# Antibody edits against a bacterial DUF1016 family protein

The target is a bacterial protein of the DUF1016 family, or possibly one domain of it.

Target sequence: MGKELTQYSKLLTQVKERIRWAQVKAVLSANSEMILMYWDIGHMIHVRQQKEGWGAKIIPMLSSDISNDLPDVKGFSEWNLKRMIGFYREYPTLA

Its binding site spans several helices and two loops, and the binder is an antibody Fv.

Starting design: VH: EVQLQQSGPELVQPGASVKISCKTSGYTFTTSSVHWVKQSHGKSLEWIGGIDAENDETSYKQSFKDKATLTVDKSSSTAYMELNSLTSEDSAVYYCATGNFDYWGQGTLVTVSA VL: DILLTQSPAILSVSPGERVSFSCRASQSVDNDLHWFQQRINGSPRLLIEYASKLASGIPSRFSGSGSGTDFTLTINSVESEDIADYYCQQDYNMPVTFGSGTKLEIK

Co-folded model of the target and the binder:
């Protein structure tokens, strides 16, 4: 009786800790993919503006077209697209 | 046609507040940003701050963090700037502009009486 | 903050002359340097984006060059309508900053 309750308590602790670590890992994995996506998009825009002669108007156009084509996706405002360019610029060898 | 229409001139007393409007049309406002610029008489342009209309995120020049408050109203495609605790040094023309600064409002003259 | 230094403060030239405006950044802004014209009682008007790209509707007599810290706006044949103040601006880093301006006068 006392041993079984003690063993159950250890099992419960181990299971709870495993759950907590899995939740943290899932958040870190999703954040890592979001960071890489931000970098990739910043890189794509940077090349067009810096090396292919595209103007600043691509940013509002792209932001509007993303909103229209992917209406349940948020976070691709002009503001955030400019941040993605800045992020690529700070870390140009991330990939 | 992209247009930014600002509210009219303001004559106010020291210590008061003003709220300037910038009504936009001719482009997608809800994914855009709006910037605000101060120009004192006979002087250069000074960036105050900007706001992301999608999520209300703001960035301010440090000297304006306690002076200006930027907001947006998506339903009316209108940006606002509130200036508080006005002094004579706040007397200027204030502009709103699109995120690329390719379109500007006509300017709003704020005069703080002595 | 990135300081933009414009020189000279005033340019005085005759119609048809070539004129150049200087803008120097306190640190590299790559090509994220833009030029604006402001006529008396007018709002700023974008002339050049990304150091050298002519903005929509701007006459071809305007051109821009430079990268990094040293930038030049050029009018290859000044016209009377070009009487204005000219500003450089960077948005490479927050805060966005403008130069002190150069006033163009026509003799």
């Amino acid at each position: 009786m006392g041993k079984e309750l003690t063993q159950y308590s250890k099992l419960l602790t181990q299971v709870k800790e495993r759950i907590r670590w899995a939740q943290v890992k899932a958040v870190l994995s999703a954040n890592s993919e979001m960071i890489l996506m931000y970098w990739d998009i910043g890189h794509m825009i940077h090349v067009r503006q810096q090396k292919e002669g595209w103007g600043a108007k691509i940013i509002p156009m792209l932001s509007s077209d993303i909103s229209n084509d992917l209406p349940d996706v948020k976070g691709f405002s002009e503001w955030n697209l400019k941040r993605m360019i800045g992020f690529y610029r700070e870390y140009p060898t991330l990939a | 046609e992209v247009q930014l229409q600002q509210s009219g001139p303001e004559l106010v007393q020291p210590g008061a507040s003003v709220k300037i409007s910038c009504k936009t049309s001719g482009y997608t406002f809800t994914t855009s940003s709006v910037h605000w610029v101060k120009q004192s008489h006979g002087k250069s342009l000074e960036w105050i701050g900007g706001i992301d209309a999608e999520n209300d995120e703001t960035s301010y020049k440090q000297s304006f963090k306690d002076k200006a408050t930027l907001t947006v109203d998506k339903s009316s495609s209108t940006a606002y700037m509130e200036l508080n605790s006005l002094t004579s040094e706040d007397s200027a023309v204030y502009y709103c502009a699109t995120g690329n600064f390719d379109y500007w409002g006509q300017g709003t003259l704020v005069t703080v009486s002595a | 903050d990135i300081l933009l230094t414009q020189s000279p403060a005033i340019l005085s030239v005759s119609p048809g002359e070539r004129v150049s405006f200087s803008c120097r950044a306190s640190q590299s802004v790559d090509n994220d340097l833009h030029w604006f014209q402001q006529r008396i009682n007018g709002s700023p008007r974008l002339l050049i984006e990304y150091a050298s790209k002519l903005a929509s509707g701007i006459p071809s007599r305007f051109s821009g060059s430079g990268s990094g810290t040293d930038f030049t706006l050029t009018i290859n044949s000044v016209e009377s309508e070009d009487i204005a103040d000219y500003y450089c601006q960077q948005d490479y880093n927050m805060p966005v900053t403008f130069g002190s301006g150069t006033k163009l006068e026509i003799k």

Numbering is sequential along each chain. Residues marked heavy or light belong to the binder, and all others to the target. Every structure and outcome here is a computed prediction, not a measurement. Each variant is made from and compared with the baseline, the best design so far.

## 1. Heavy position 55

The edit is N to T at heavy position 55, in CDR-H2, and it sharply weakens predicted affinity. The asparagine only grazes N80, and the variant cannot be placed reliably on the target, so contacts do not explain the loss. The starting design remains the baseline.

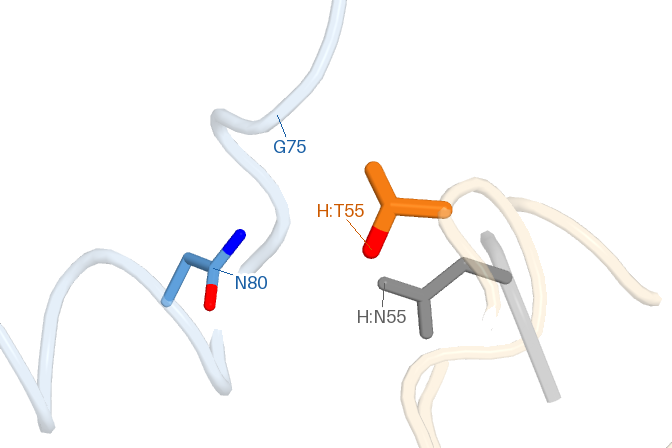
N to T at heavy position 55 near G75 and N80, with the old side chain gray, the new one orange and target residues blue. Each close-up shows one of several predicted models, with close polar atoms joined by dashes; the text goes by what most predictions agree on, which may be fewer bonds.

## 2. Light position 95

With P to R at light position 95, in CDR-L3, the binder is predicted to hold the target more firmly. Neither residue makes a steady contact. Nearby, light M94 gains packing against W79 and K82, while light N93 loses its hydrogen bond to R89. Removing proline may let the loop settle differently. This variant becomes the baseline.

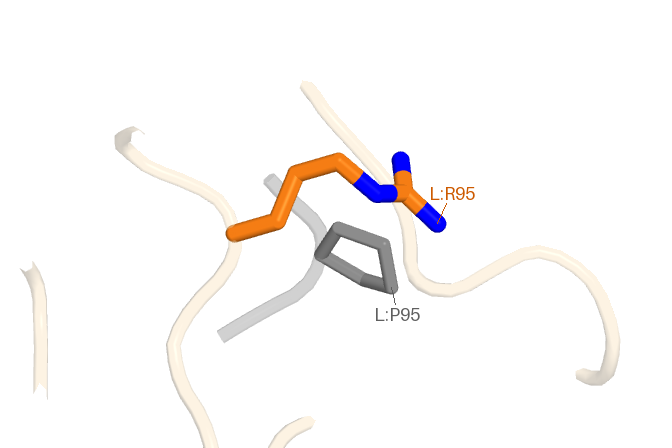
P to R at light position 95, with no target residue close enough to draw.

## 3. Heavy positions 31, 51 and 100

Three heavy edits, T to S at position 31, I to L at 51 and N to F at 100, bring a decline in computed affinity. The first preserves a backbone hydrogen bond with E78, and the second still skims W79. Phenylalanine trades asparagine's hydrogen bond and packing at A56 for contact with I59, P60, E78 and K82. Light E49 also loses its bond to A56. No single edit can be blamed, and none is kept.

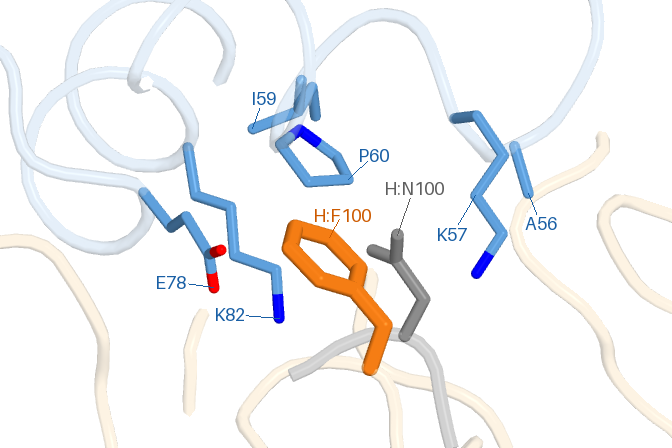
N to F at heavy position 100 among A56, I59, P60, E78 and K82.

## 4. Heavy position 59

S to T at heavy position 59, in CDR-H2, leaves predicted affinity about level. Both side chains rest against W79, so the extra methyl seems to add little. Serine stays.

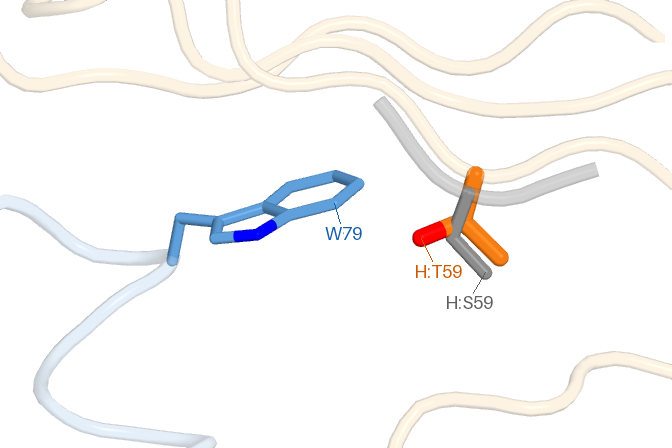
S to T at heavy position 59 beside W79.

## 5. Heavy position 99

With G to L at heavy position 99, in CDR-H3, the modelled hold is about as firm. Leucine replaces a backbone hydrogen bond to K82 with packing against I59, E78 and K82. Light D91 gains a salt bridge to K82, but the light chain loses contacts along W54 to A56. These shifts may cancel, and the baseline stands.

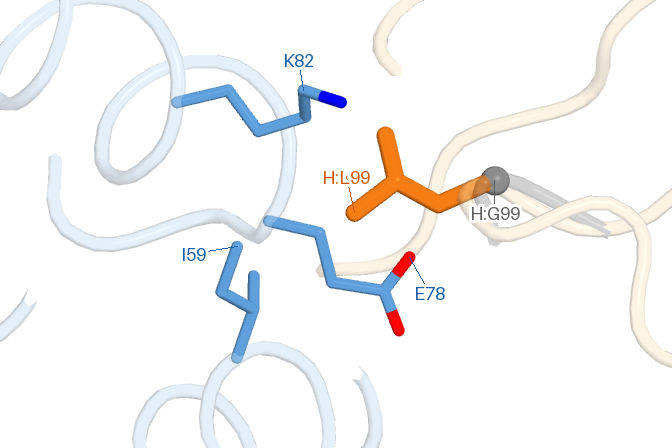
G to L at heavy position 99 with I59, E78 and K82.

## 6. Heavy position 28

T to I at heavy position 28, in CDR-H1, brings no real change in computed affinity. A hydrogen bond to S64 gives way to packing against it, suggesting that the hydroxyl is dispensable. The edit is not kept.

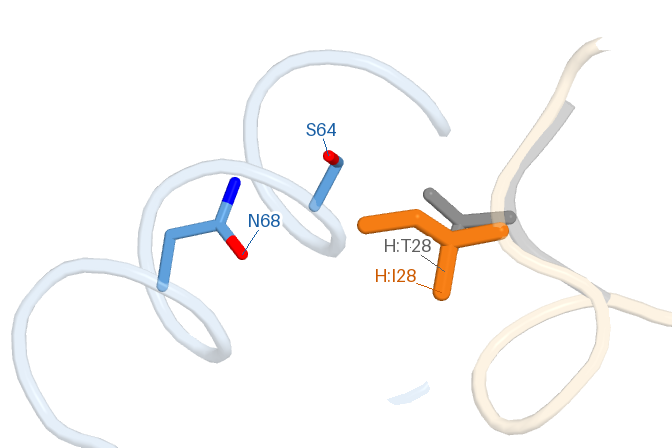
T to I at heavy position 28 near S64 and N68.

## 7. Heavy position 33

S to T at heavy position 33, in CDR-H1, improves predicted affinity. Both residues lie against W79, and threonine's methyl may fit the indole more snugly. Heavy T31 also gains contact with S77, while light E49 and light K53 lose contacts along W54 to A56. The edit joins the baseline.

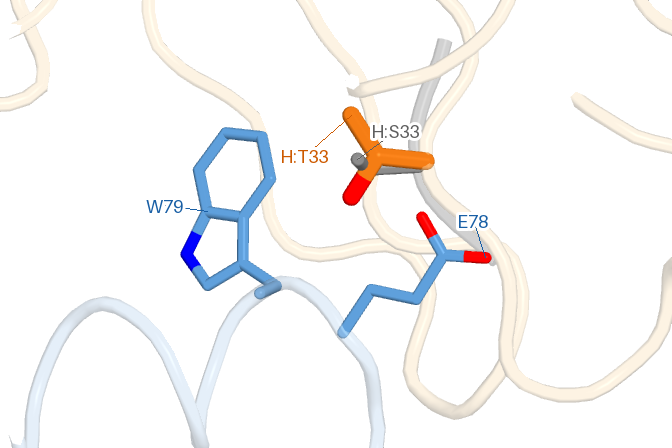
S to T at heavy position 33 beside E78 and W79.

## 8. Heavy positions 50 and 54, light position 31

With G to R at heavy position 50, E to L at heavy 54 and N to R at light 31, the predicted hold loosens. The heavy arginine reaches W79 but puts positive charge near R83, and heavy E57 and heavy S59 lose their W79 packing. Leucine still meets S77 but cannot hydrogen-bond to the G75 backbone. The light edit gives up a bond to Q50. Any of these could contribute, and all are dropped.

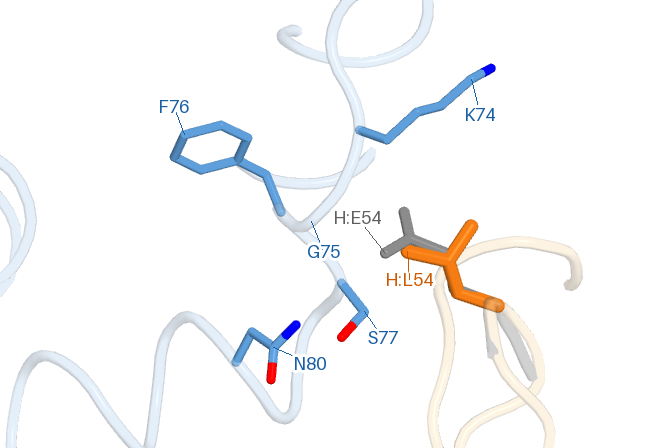
E to L at heavy position 54 by the loop from K74 to S77.

## 9. Heavy position 100

N to T at heavy position 100, in CDR-H3, keeps computed affinity near the baseline. Threonine lies against A56 and P60 but lacks asparagine's hydrogen bonds to A56 and K82. Heavy G99 and light M94 also lose K82 contacts. New packing, including light-chain contact with W54 and G55, may compensate. The baseline is unchanged.

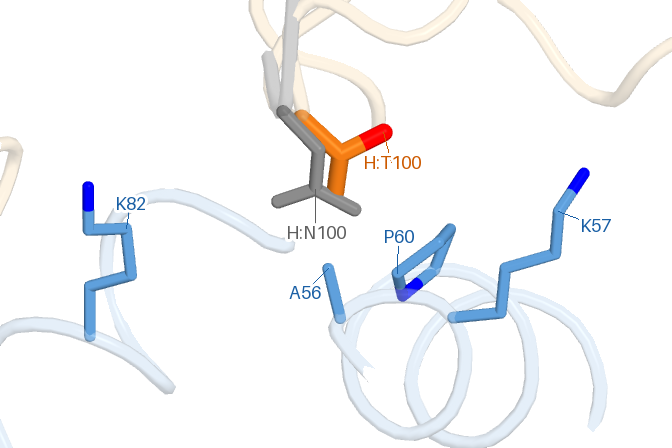
N to T at heavy position 100 with A56, K57, P60 and K82.

## 10. Heavy position 54

E to G at heavy position 54, in CDR-H2, greatly weakens predicted affinity. Glutamate hydrogen-bonds to the G75 backbone and lies against S77, whereas the variant has no dependable bound structure. Losing the side chain, or loosening the loop, could be responsible. Glutamate stays.

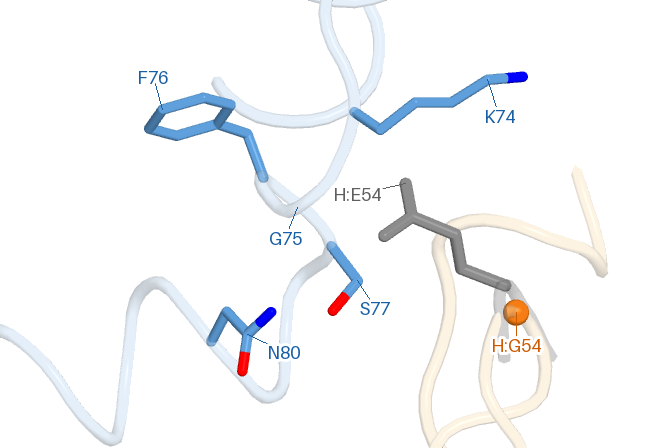
E to G at heavy position 54 near G75, S77 and N80.

## 11. Heavy positions 32 and 99, light position 50

With S to R at heavy position 32, G to E at heavy 99 and Y to F at light 50, the binder is expected to hold far less firmly. In the baseline, heavy S32 brushes E78, heavy G99 bonds to K82, and light Y50 bonds to Q49 while covering G55 and A56. The variant's placement is too uncertain to reveal a cause, and it is discarded.

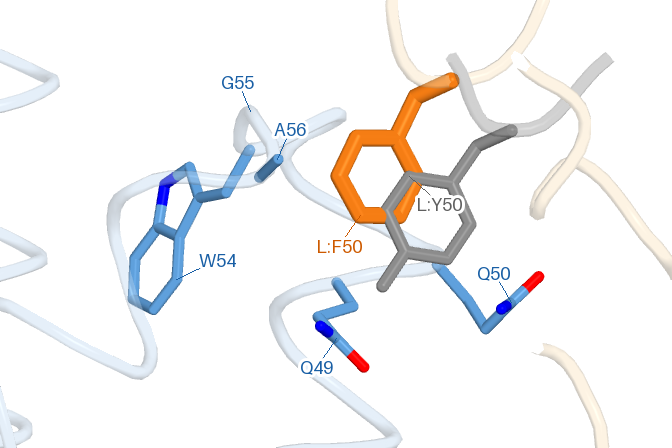
Y to F at light position 50 with Q49, Q50, W54, G55 and A56.

## 12. Heavy position 54

E to P at heavy position 54 produces a steep decline in computed affinity. Proline keeps the S77 contact but loses the G75 hydrogen bond, and heavy T31 loses contacts with S63 and S77. Leucine, glycine and proline all lack a side-chain acceptor, which suggests that the G75 bond matters. The edit is dropped.

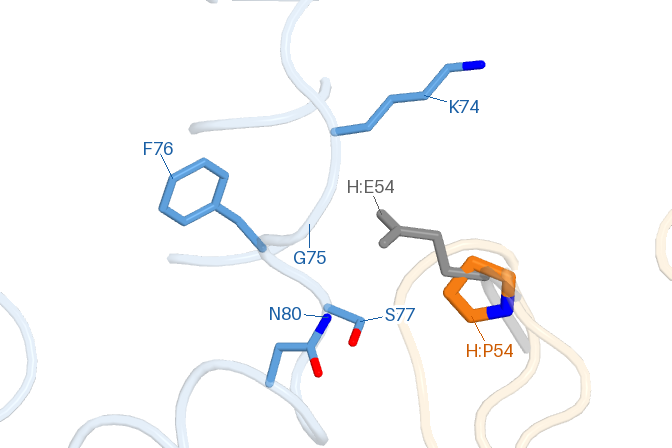
E to P at heavy position 54 by the loop from K74 to S77.

## 13. Heavy position 33, light positions 49 and 94

T to Q at heavy position 33, E to Y at light 49 and M to V at light 94 together weaken predicted affinity severely. Glutamine keeps W79 contact and bonds to K82, while heavy N100 loses its own K82 bond. The framework tyrosine settles against G55 and A56. The shorter valine retains K82 but loses W79, as does heavy E57. Thinner coverage of W79 may contribute, though no edit is isolated. None is kept.

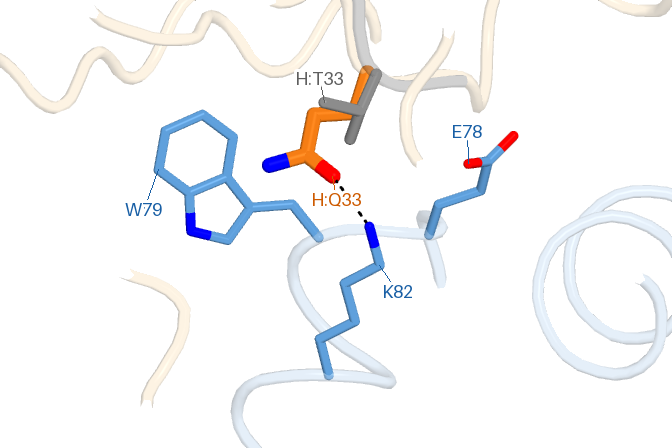
T to Q at heavy position 33 with E78, W79 and K82.

## 14. Light position 31

With N to S at light position 31, in CDR-L1, the modelled hold is essentially unchanged. Serine scarcely reaches Q50, so asparagine's hydrogen bond there appears to count for little in this baseline. Asparagine stays.

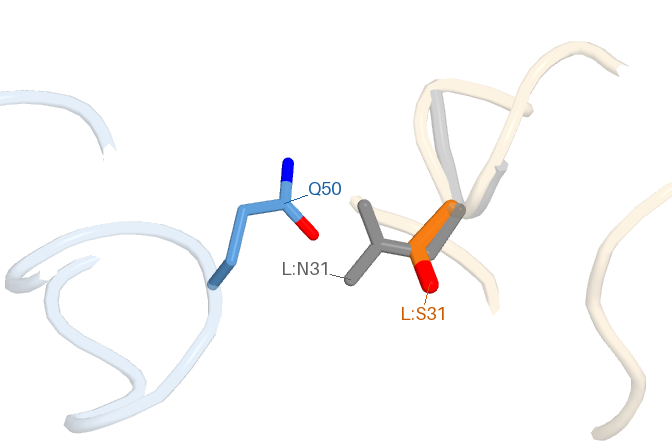
N to S at light position 31 beside Q50.

## 15. Light positions 91, 92 and 94

Three light edits in CDR-L3, D to P at position 91, Y to T at 92 and M to L at 94, lower computed affinity. Proline removes a salt bridge to K82, and threonine gives up tyrosine's packing and backbone bond with R89. Leucine still meets W79 and K82. The losses plausibly outweigh new bonds from light V29 to R89 and light E49 to A56. The baseline stands.

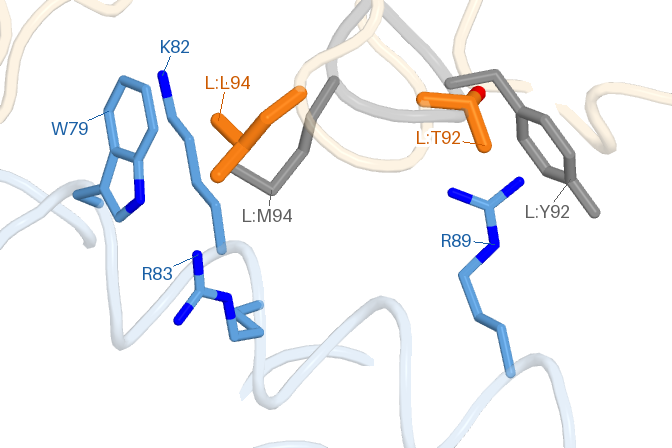
M to L at light position 94 and Y to T at light 92 with W79, K82, R83 and R89.

## 16. Heavy position 100, light positions 30 and 50

N to T at heavy position 100, D to E at light 30 and Y to F at light 50 together improve predicted affinity. Threonine again exchanges hydrogen bonds for P60 contact. The longer glutamate keeps the R89 salt bridge, bonds to H46 and lies against Q50. Phenylalanine preserves ring contact with Q49, G55 and A56 without the hydroxyl bond, and light N31 gains bonds to Q49 and Q50. Since threonine alone is neutral, the light edits probably contribute, but their shares are unknown. All three are kept.

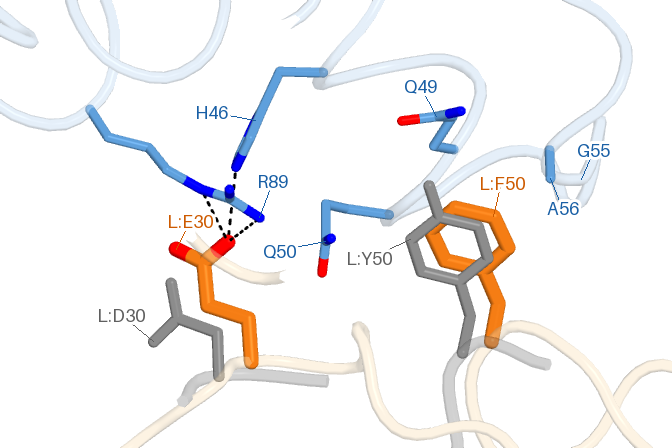
Y to F at light position 50 and D to E at light 30 with H46, Q49, Q50, G55, A56 and R89.

## What this target wants

Variant 16 is the best overall, with far stronger predicted binding than the start and a moderately confident interface. It carries heavy T33 and heavy T100, plus light E30, light F50 and light R95.

Final design: VH: EVQLQQSGPELVQPGASVKISCKTSGYTFTTSTVHWVKQSHGKSLEWIGGIDAENDETSYKQSFKDKATLTVDKSSSTAYMELNSLTSEDSAVYYCATGTFDYWGQGTLVTVSA VL: DILLTQSPAILSVSPGERVSFSCRASQSVENDLHWFQQRINGSPRLLIEFASKLASGIPSRFSGSGSGTDFTLTINSVESEDIADYYCQQDYNMRVTFGSGTKLEIK

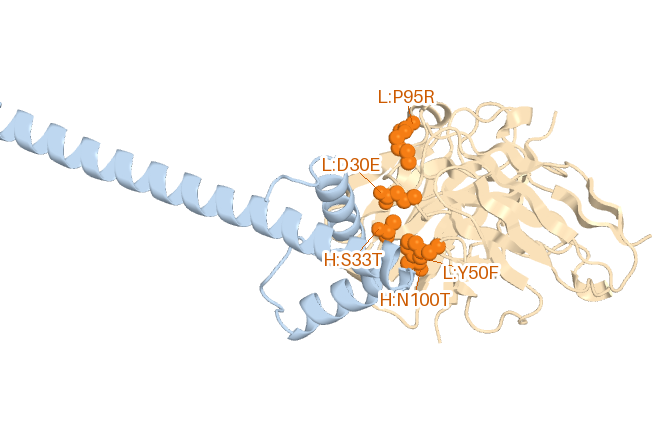
The final complex, target pale blue and binder pale orange, with side chains that differ from the start as orange spheres.

The predictions favor surrounding W79 with heavy positions 33, 52, 57 and 59 and light 94, with compact threonine at heavy 33 and a long hydrophobic side chain at light 94. They also favor arginine over proline at light 95, apparently indirectly.

In the favored design, acidic side chains answer the site's positive charges: heavy E57 pairs with R83, heavy D102 with K57, light D91 with K82, and light E30 and light D32 with R89. Aromatic rings at light 50 and light 92 cover the Q49, G55 and A56 patch and R89 respectively. Heavy 100 accepts asparagine or threonine against A56.

The predictions argue most clearly for keeping heavy E54, with its bond to G75, and heavy N55. More tentatively, because the evidence comes from combined edits, they disfavor positive charge near R83, bulk at heavy 33 or heavy 100, and removing the CDR-L3 contacts with W79, K82 and R89.